# Antibody Fv substitutions against the molybdopterin synthase sulfur carrier subunit

A phenylalanine stands out among the prolines and small residues of the C-terminal tail of the target, a molybdopterin synthase sulfur carrier subunit from a hydrothermal vent metagenome. The binding site spanned this tail and the neighbouring strands. All structures here were predicted, and outcomes were computed from their interfaces rather than measured.

Target sequence: MAIKILFFGILSSKTGTKETTAEVSGAATPLSDIIKELKERFPELPDGPFIYAVNEEQVATSHNIKDGDEIAIMPPFAGG

Starting Fv: VH: EVQLQESGPSLVKPSQTLSLTCSVTGVSLKFDFWNWIRKFPGNKFEYMGYIVYNVAYQYNPSLKSRISFTRDTSKNQFYLKLNSVTTEDTATYYCAILENDIWGAGTTVTVSS VL: DVVMTQSPVSLPVSLGDQASISCRSSQSLLDKDGDILLHWFLQKPGQSPKLLIYKASNRFSGVPDRFSGSGSGTDFTFKISRVEAEDLGVYFCFQSYAGPLTFGGGTKLEIK

The predicted pose of the binder on its target:
């Protein structure tokens, strides 16, 4: 099961990419678990705070992620 | 080549809503920060705010109660709406990607009865 | 809001002269990564703004080396080593350190 991750502003510079994918292995996978995996994959990611959205709707990190979701991770200011 | 072009009315009456469109070619709206800036008579610039990913906005606090931004990725356009305009909103309005120094040509809006 | 104070308001010069423009911010623009988030742009008559200097001292792509910027903390200077006719217009500083972005009042560079 694949999901898409979009990095905005300085996060794209820190990760070296505007987008990546991740795998989700079960129901009730919270966004916080995805963020943890992304920080392991991209250690240059700062700790936050960030704005998160799933399928163009702003969410909290407790939001459950499902197959095909698009996750946007944005700094609170342009350019970070 | 990336290009931005503002469009909308050149004249709006006081108390009405100003609606402007920025049409974008050469790049997708998906990833960048999409800014609105205006220049008043007398060479005074004011940052109005940005939209990113249709959910994250920063509005200048002085405009917060009257302003909103939206976008339409299918048309590759993003929009400014400014409610309850007065003559003090007369300005040239620009859309921009500030990180890349890409600006529209600007559109002059006069608020007059 | 961060207040940006720019001087002079008008700067008459002869072609070939050096020009110097001052910008002062109401607070430090130095971020935690060591970047100074103060920038300079020019607007020529009838044209859209053009970035010249970013992060206090870095020339943007395609900007001639006669343009330079310096300063730190709250006091910043923009210089043109030899003014050419194409340099005429209004110069602005602006800061991207704190929202909302704020601009200096502009300096009109004109031939005396």

The prefixes H: and L: mark the antibody's heavy and light chains, and unprefixed residues belong to the target. Numbering runs sequentially along each chain, without an antibody numbering scheme.

At the start, H:Tyr53 lay across the strands around Phe8 and hydrogen-bonded to Glu70. H:Phe31 rested on Leu6 and Lys18, while H:Phe33 and H:Tyr50 reached the tail. H:Lys30 formed a salt bridge with Glu70, as did H:Arg71 with Glu56.

## Design 1: H:Phe31→Tyr + H:Phe33→Ala + H:Tyr53→His

This design ranked worse than the starting Fv. Its pose was too uncertain for contacts to be assigned. Removing the ring of H:Phe33 in CDR-H1 and shrinking that of H:Tyr53 in CDR-H2 may have cost packing around Phe8, which both had touched.

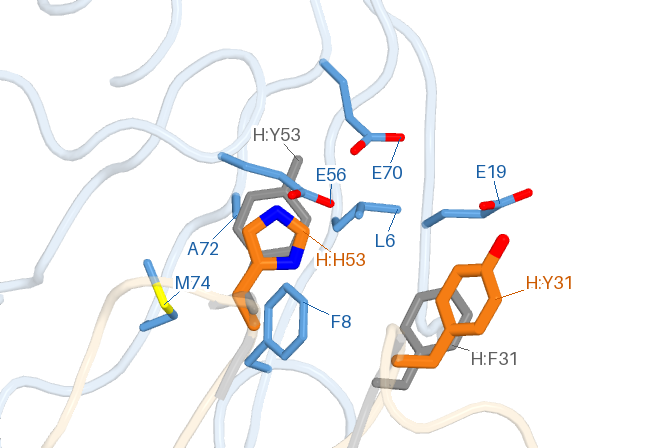
H:Tyr53→His and H:Phe31→Tyr, with old side chains in gray, new ones in orange, and target residues including Leu6, Phe8 and Glu70 in blue. Throughout, dashed lines are the polar contacts of just the one model drawn; the text goes by what most predictions agree on, which may be fewer bonds.

## Design 2: H:Phe31→Leu + H:Val52→Leu

The two leucines ranked worse than the start and gave no reliable pose. H:Val52 in CDR-H2 had fitted against Phe8 and Met74, and H:Phe31 against Leu6 and Lys18. Both positions remained hydrophobic, which suggested that shape mattered at one or both.

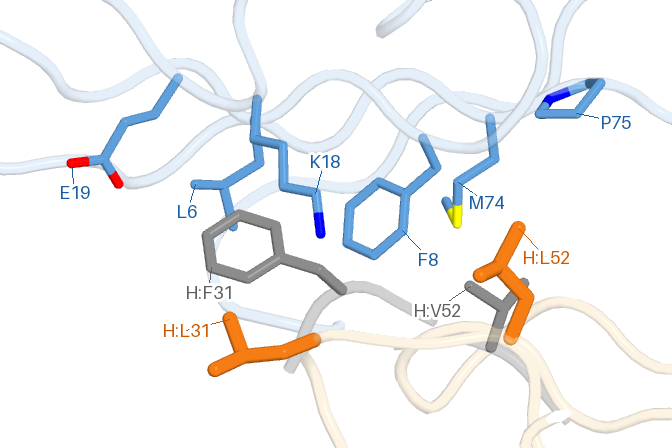
H:Phe31→Leu and H:Val52→Leu with target Leu6, Phe8, Lys18 and Met74.

## Design 3: H:Phe31→Val + H:Tyr53→Phe + H:Asn54→Glu

Against the start, this combination ranked worse, and it could not be placed with confidence. Phenylalanine lacks the hydroxyl with which H:Tyr53 could bond to Glu70. Next door, H:Asn54 had grazed Glu56, so a glutamate there may have added charge repulsion.

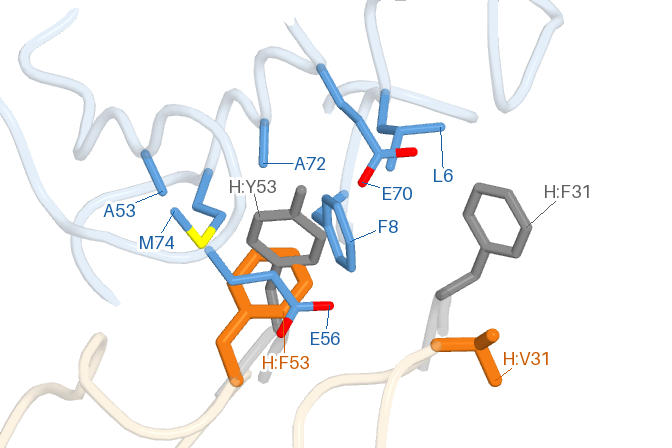
H:Tyr53→Phe and H:Phe31→Val with target Leu6, Phe8, Glu56 and Glu70.

## Design 4: H:Phe33→Gly + H:Tyr53→Phe + L:Gly99→Pro

The result ranked far worse, leaving the starting Fv as the running best. No dependable pose emerged to explain it. Besides removing a ring and a hydroxyl, the substitutions may have loosened CDR-H1 and constrained CDR-L3, where L:Gly99 had brushed Phe77.

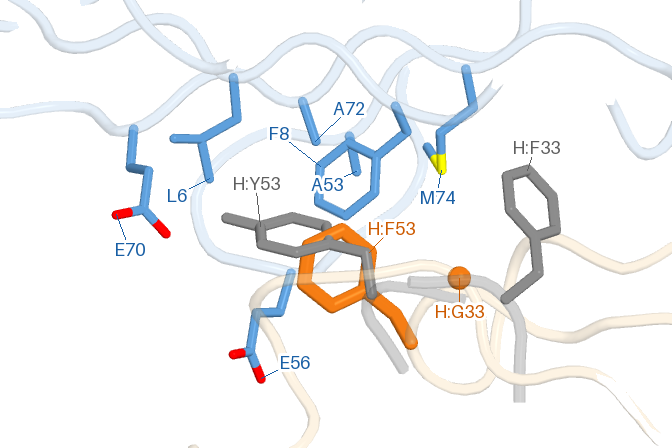
H:Tyr53→Phe and H:Phe33→Gly with target Phe8, Glu70 and Met74.

## Design 5: H:Phe33→Tyr + H:Val55→Ile + H:Tyr57→Leu

This design ranked far better than the start and became the running best. H:Tyr33 kept the old ring's contacts with Pro75 and Ala78, traded Phe8 and Gly9 for Phe77, and hydrogen-bonded to the Pro75 backbone. Tyrosine plausibly suited a proline-rich tail, which offers both nonpolar surface and backbone carbonyls.

In CDR-H2, the longer H:Ile55 still met Glu57 but exchanged Glu56 and Met74 for Ala53 and Gln58. Neither H:Tyr57 nor H:Leu57 made a lasting contact. Elsewhere, H:Phe31 picked up Phe8 and H:Tyr50 let go of Ala78. The gain could not be divided among the substitutions.

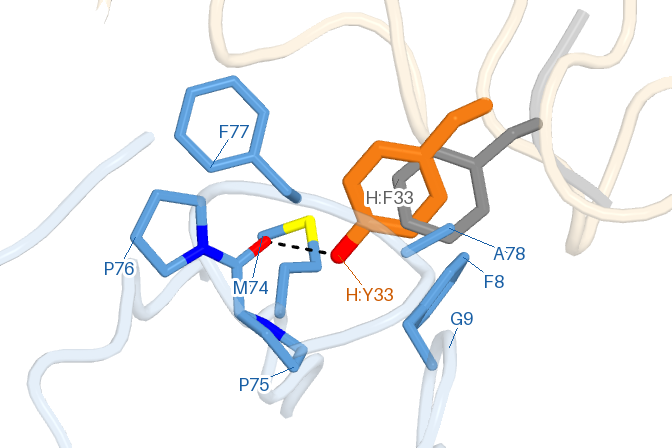
H:Phe33→Tyr with target Phe8, Pro75, Phe77 and Ala78.

## Design 6: H:Tyr33→Asp + L:Leu101→Val

The pair ranked far worse than design 5. H:Asp33 bonded to the Gly9 backbone instead of holding the tail. In CDR-L3, L:Leu101 had leaned on Phe77, whereas L:Val101 only grazed Ala78. The Fv shifted, parting H:Phe31 from Phe8 and breaking the bond between H:Tyr50 and the Pro76 backbone. A new salt bridge from H:Asp32 to Lys18 apparently could not compensate.

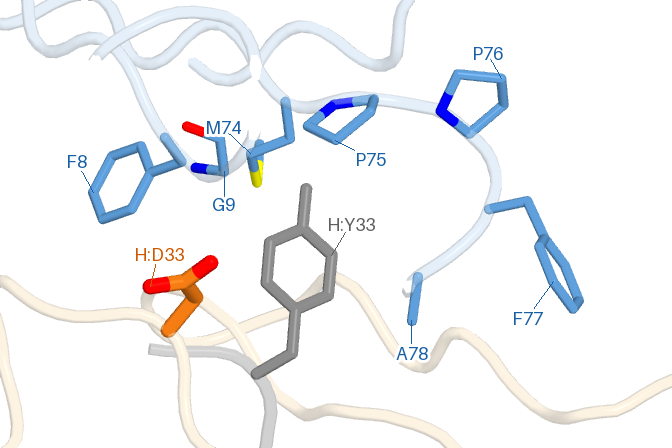
H:Tyr33→Asp with target Gly9, Pro75, Phe77 and Ala78.

## Design 7: H:Gln58→Asp + L:Leu101→Val

These substitutions ranked better than design 5, and both were carried forward. In CDR-H2, H:Gln58 no longer had a stable partner, and H:Asp58 merely brushed Ala78. L:Val101 sat against Phe77 as the leucine had. The contacts did not explain the gain, though valine was evidently tolerated with H:Tyr33 present.

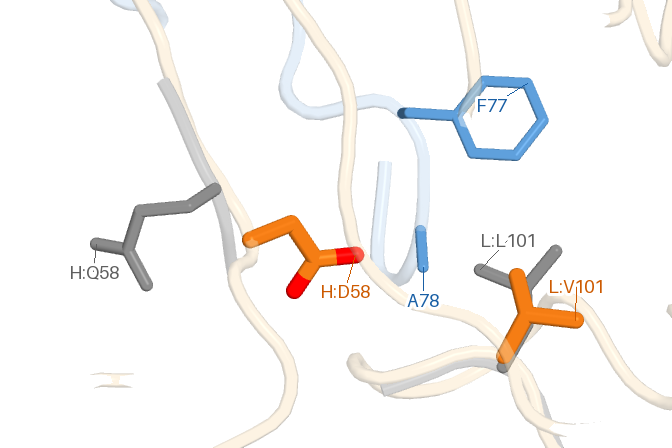
H:Gln58→Asp and L:Leu101→Val with target Phe77 and Ala78, the old binder overlaid on the new pose.

## Design 8: H:Tyr50→Ile + H:Ile55→Met

Compared with design 7, this CDR-H2 pair ranked far worse. In the running best, H:Tyr50 both rested on Phe77 and hydrogen-bonded to its backbone. Isoleucine, with no polar group, kept only the packing. H:Met55 retained Gln58 and reached Met74 but left Ala53 and Glu57. H:Phe31 also lost Phe8 and H:Asn54 lost Glu56, suggesting a poorer fit across the site.

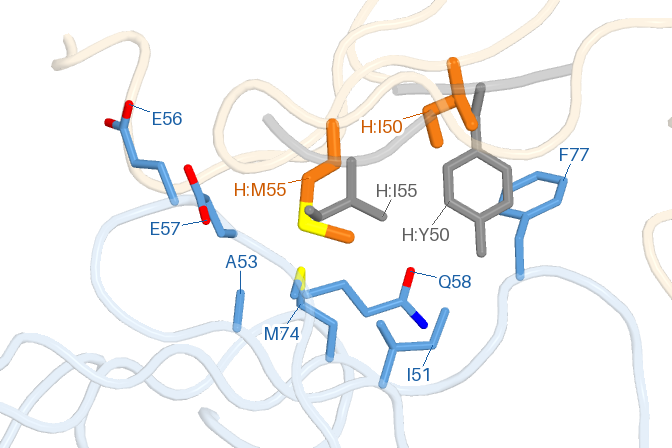
H:Ile55→Met and H:Tyr50→Ile with target Ala53, Gln58, Met74 and Phe77.

## Design 9: H:Phe31→Met + H:Tyr33→Phe + L:Lys32→Gln

Together these ranked far worse than design 7. H:Met31 preserved the contacts with Leu6, Phe8 and Lys18, although H:Lys30 slipped off Leu6. H:Phe33 touched Phe8 and Pro75 but lost Phe77 and, lacking a hydroxyl, the Pro75 hydrogen bond. In CDR-L1, L:Gln32 dropped the lysine's bond to the Gly48 backbone. Either missing bond could have contributed.

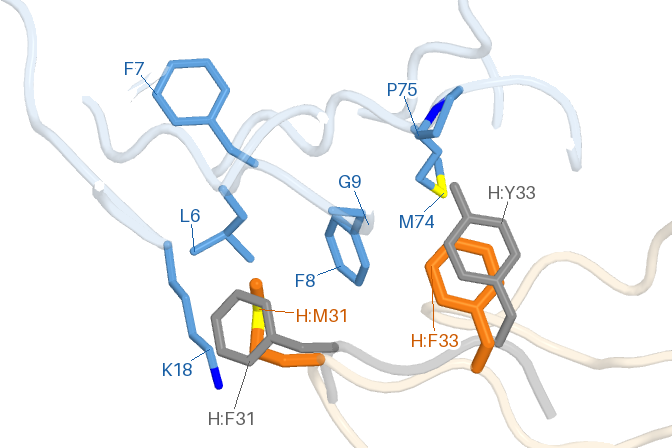
H:Tyr33→Phe and H:Phe31→Met with target Leu6, Phe8, Lys18 and Pro75.

## Design 10: H:Tyr50→Gln + H:Ile55→Thr

This design also ranked far worse than design 7. H:Gln50 scarcely reached Phe77 and made no bond to its backbone, and H:Tyr33 lost Phe77 too. H:Thr55 only skimmed Ile51, Ala53, Gln58 and Met74. The smaller, polar side chains probably left hydrophobic surface poorly covered.

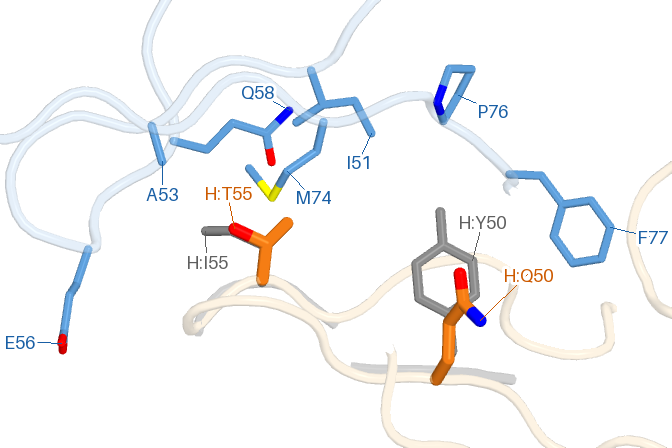
H:Ile55→Thr and H:Tyr50→Gln with target Ile51, Ala53, Met74 and Phe77.

## Design 11: H:Asp32→Ala + L:Asp33→Phe

Replacing these two aspartates ranked worse, so design 7 remained the running best. Neither had engaged the target consistently, nor did H:Ala32 in CDR-H1. In CDR-L1, L:Phe33 found new partners in Ile10 and Pro46, and elsewhere L:Ser96 met Gly79. However, H:Tyr33 came away from Phe77, a loss that may have outweighed the added packing.

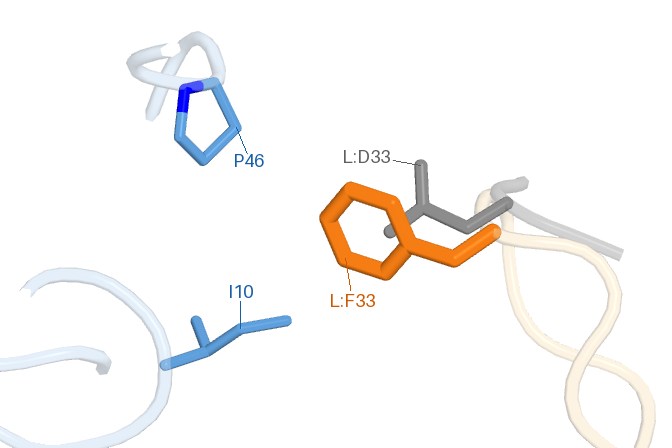
L:Asp33→Phe with target Ile10 and Pro46.

## Design 12: H:Phe31→Trp + H:Asp58→Pro + H:Tyr59→Asp

This combination ranked better than design 7 and replaced it as the running best. H:Trp31 kept Leu6, Phe8 and Lys18, and its larger ring system extended to Glu19. In CDR-H2, H:Pro58 and H:Asp59 had no persistent target contact, so any effect of theirs was presumably indirect.

H:Ile55 added Met74, while H:Lys30 left Leu6 and H:Tyr53 stopped packing against Glu70, though it still hydrogen-bonded there. Broader coverage by tryptophan was a plausible source of the gain, but it was not tested alone.

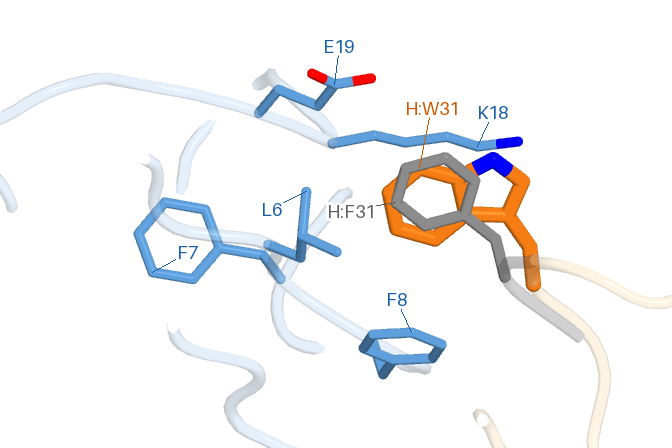
H:Phe31→Trp with target Leu6, Phe8, Lys18 and Glu19.

## Design 13: H:Tyr33→Ala + L:Ser96→Leu + L:Tyr97→Glu

Relative to design 12, the result ranked far worse. H:Ala33 kept neither the Pro75 bond nor the Phe77 contact, and H:Leu98 in CDR-H3 lost Phe77 as well. In CDR-L3, L:Leu96 only grazed Gly79, and L:Glu97 lacked the backbone-to-backbone bond that L:Tyr97 had made with that glycine. H:Tyr53 regained packing against Glu70, but much of the hold on the tail was gone.

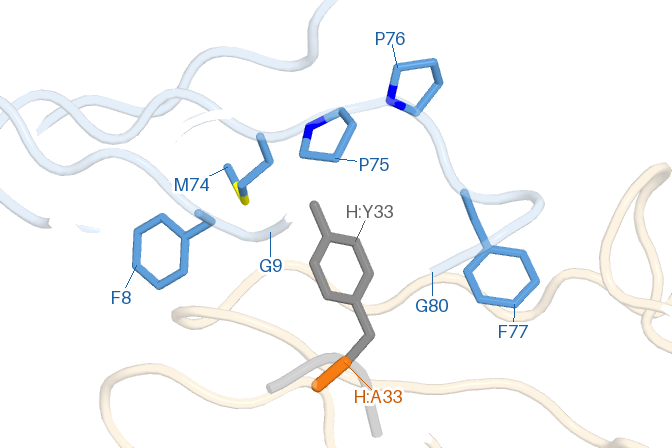
H:Tyr33→Ala with target Phe8, Pro75 and Phe77.

## Design 14: H:Tyr33→Asn + L:Ser96→Tyr

The pair ranked far worse than design 12. Asparagine can donate hydrogen bonds, but H:Asn33 only brushed Ala78, probably being too short to stand in for tyrosine. The tail's tip gained partners: L:Tyr96 lay against Gly79 and bonded backbone to backbone with Gly80, while H:Tyr47 and H:Tyr50 engaged Ala78. Meanwhile H:Tyr53 lost Met74, H:Ile55 lost Glu57 and H:Leu98 lost Phe77. The small terminal residues seemed a poor exchange for these larger ones.

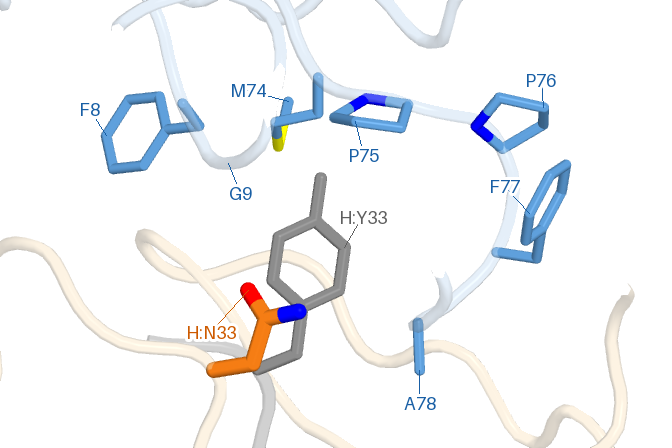
H:Tyr33→Asn with target Pro75, Phe77 and Ala78.

## Design 15: H:Trp31→Thr + H:Ile55→His

These substitutions ranked far worse than the running best and left the pose unresolved. Threonine was unlikely to cover the patch that tryptophan had spanned. A polar histidine ring may also have fitted badly where isoleucine had met Ala53 and Met74.

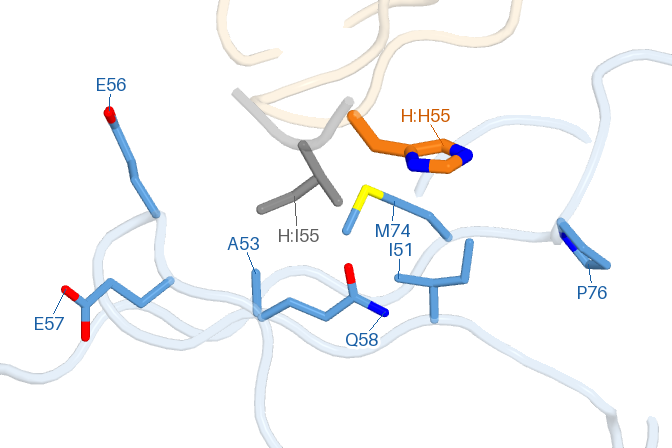
H:Ile55→His with target Ala53, Glu57, Gln58 and Met74.

## Design 16: H:Tyr33→Arg + H:Tyr53→Leu + H:Asn54→Gln

This design ranked far worse than design 12, with no trustworthy placement on the target. It removed two tyrosines that had combined packing with hydrogen bonds, to Pro75 and Glu70 respectively, and lengthened the side chain beside Glu56. Disturbing the tail and strand contacts together was a likely cause.

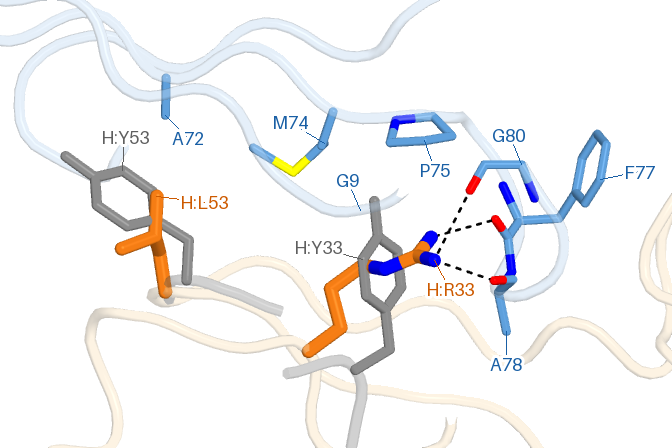
H:Tyr53→Leu and H:Tyr33→Arg with target Ala72, Met74, Pro75 and Phe77.

## Design 17: H:Tyr33→Ser + H:Tyr50→Val + H:Val52→Tyr

Against design 12, this set ranked far worse. H:Ser33 had no stable partner and H:Val50 met Ala78 instead of Phe77, so both tyrosine bonds to the tail backbone disappeared. H:Tyr52 kept Phe8 and Met74 and added Pro75, but its bulk may have helped displace the Fv. The shifted pose gained contacts, including a bond from H:Asn54 to the Glu56 backbone, yet separated H:Trp31 from Phe8, H:Tyr53 from Met74 and H:Ile55 from Ala53.

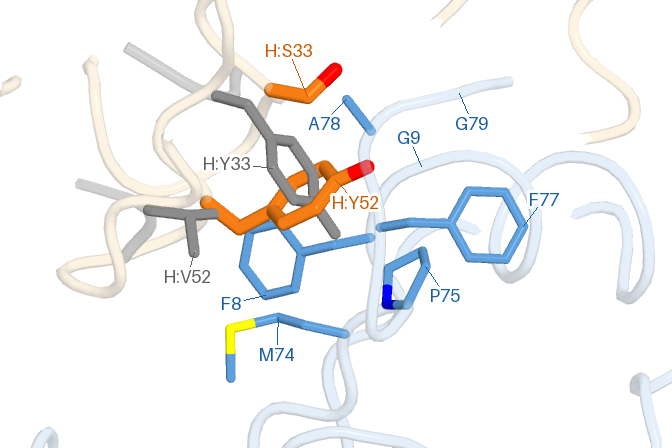
H:Val52→Tyr and H:Tyr33→Ser with target Phe8, Met74, Pro75 and Phe77.

## Design 18: H:Tyr53→His + H:Asn54→Leu + H:Leu57→Asn

These CDR-H2 substitutions ranked far worse than design 12. H:His53 retained Phe8, Glu56 and Ala72, but the smaller ring lost Leu6, Ala53, Met74 and the Glu70 hydrogen bond. H:Leu54 touched Glu56 as the asparagine had. H:Leu57 had by now settled against Ile51, whereas H:Asn57 only grazed Pro76. H:Ile55 also lost Glu57, and L:Tyr97 its bond to Gly79. Thinner coverage of the strands probably contributed to the drop.

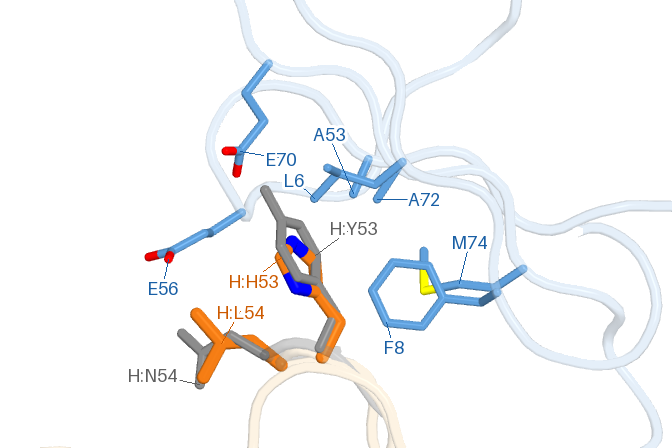
H:Tyr53→His and H:Asn54→Leu with target Phe8, Glu56, Glu70 and Ala72.

## The final design

Design 12 was the best overall and ranked far better than the start, with a confidently predicted interface. It carried H:Phe31→Trp + H:Phe33→Tyr + H:Val55→Ile + H:Tyr57→Leu + H:Gln58→Pro + H:Tyr59→Asp + L:Leu101→Val.

Final Fv: VH: EVQLQESGPSLVKPSQTLSLTCSVTGVSLKWDYWNWIRKFPGNKFEYMGYIVYNIALPDNPSLKSRISFTRDTSKNQFYLKLNSVTTEDTATYYCAILENDIWGAGTTVTVSS VL: DVVMTQSPVSLPVSLGDQASISCRSSQSLLDKDGDILLHWFLQKPGQSPKLLIYKASNRFSGVPDRFSGSGSGTDFTFKISRVEAEDLGVYFCFQSYAGPVTFGGGTKLEIK

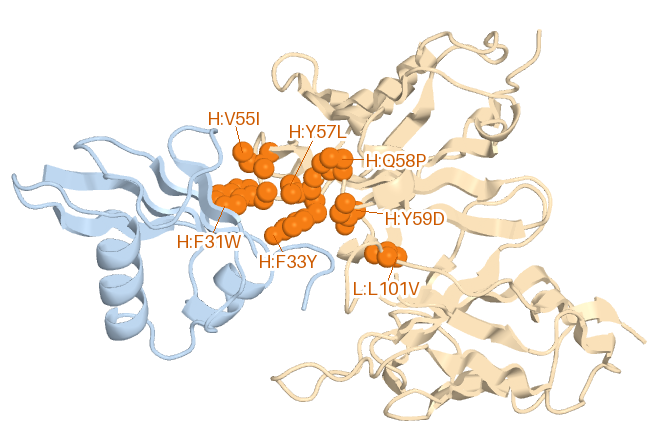
The final complex, with the target in pale blue, the binder in pale orange and side chains that differ from the start as orange spheres.

## What this target wants from a binder

At the tail, the predictions favored tyrosines that both packed against Phe77 and bonded to the backbone: H:Tyr33 at Pro75 and H:Tyr50 at Phe77 itself. Framework H:Tyr47, H:Leu98 and L:Val101 completed the nonpolar surroundings of that phenylalanine, while the L:Tyr97 backbone held Gly79.

On the strands, they favored large aromatics, with H:Trp31 and H:Tyr53 sharing Leu6 and Phe8 and the tyrosine also bonding to Glu70. Branched aliphatic side chains filled in around them: H:Val52 on Phe8 and Met74, H:Ile55 on Ala53 and Met74, and H:Leu57 on Ile51.

Because substitutions always came in groups, these single-position preferences remain inferences. The predictions disfavored every design that replaced H:Tyr33, H:Tyr50 or H:Tyr53, put a nonaromatic residue at H:31, or put a polar one at H:55. They also argued against adding contacts at the edge of the site or the tip of the tail at the expense of those with Phe8, Met74 and Phe77.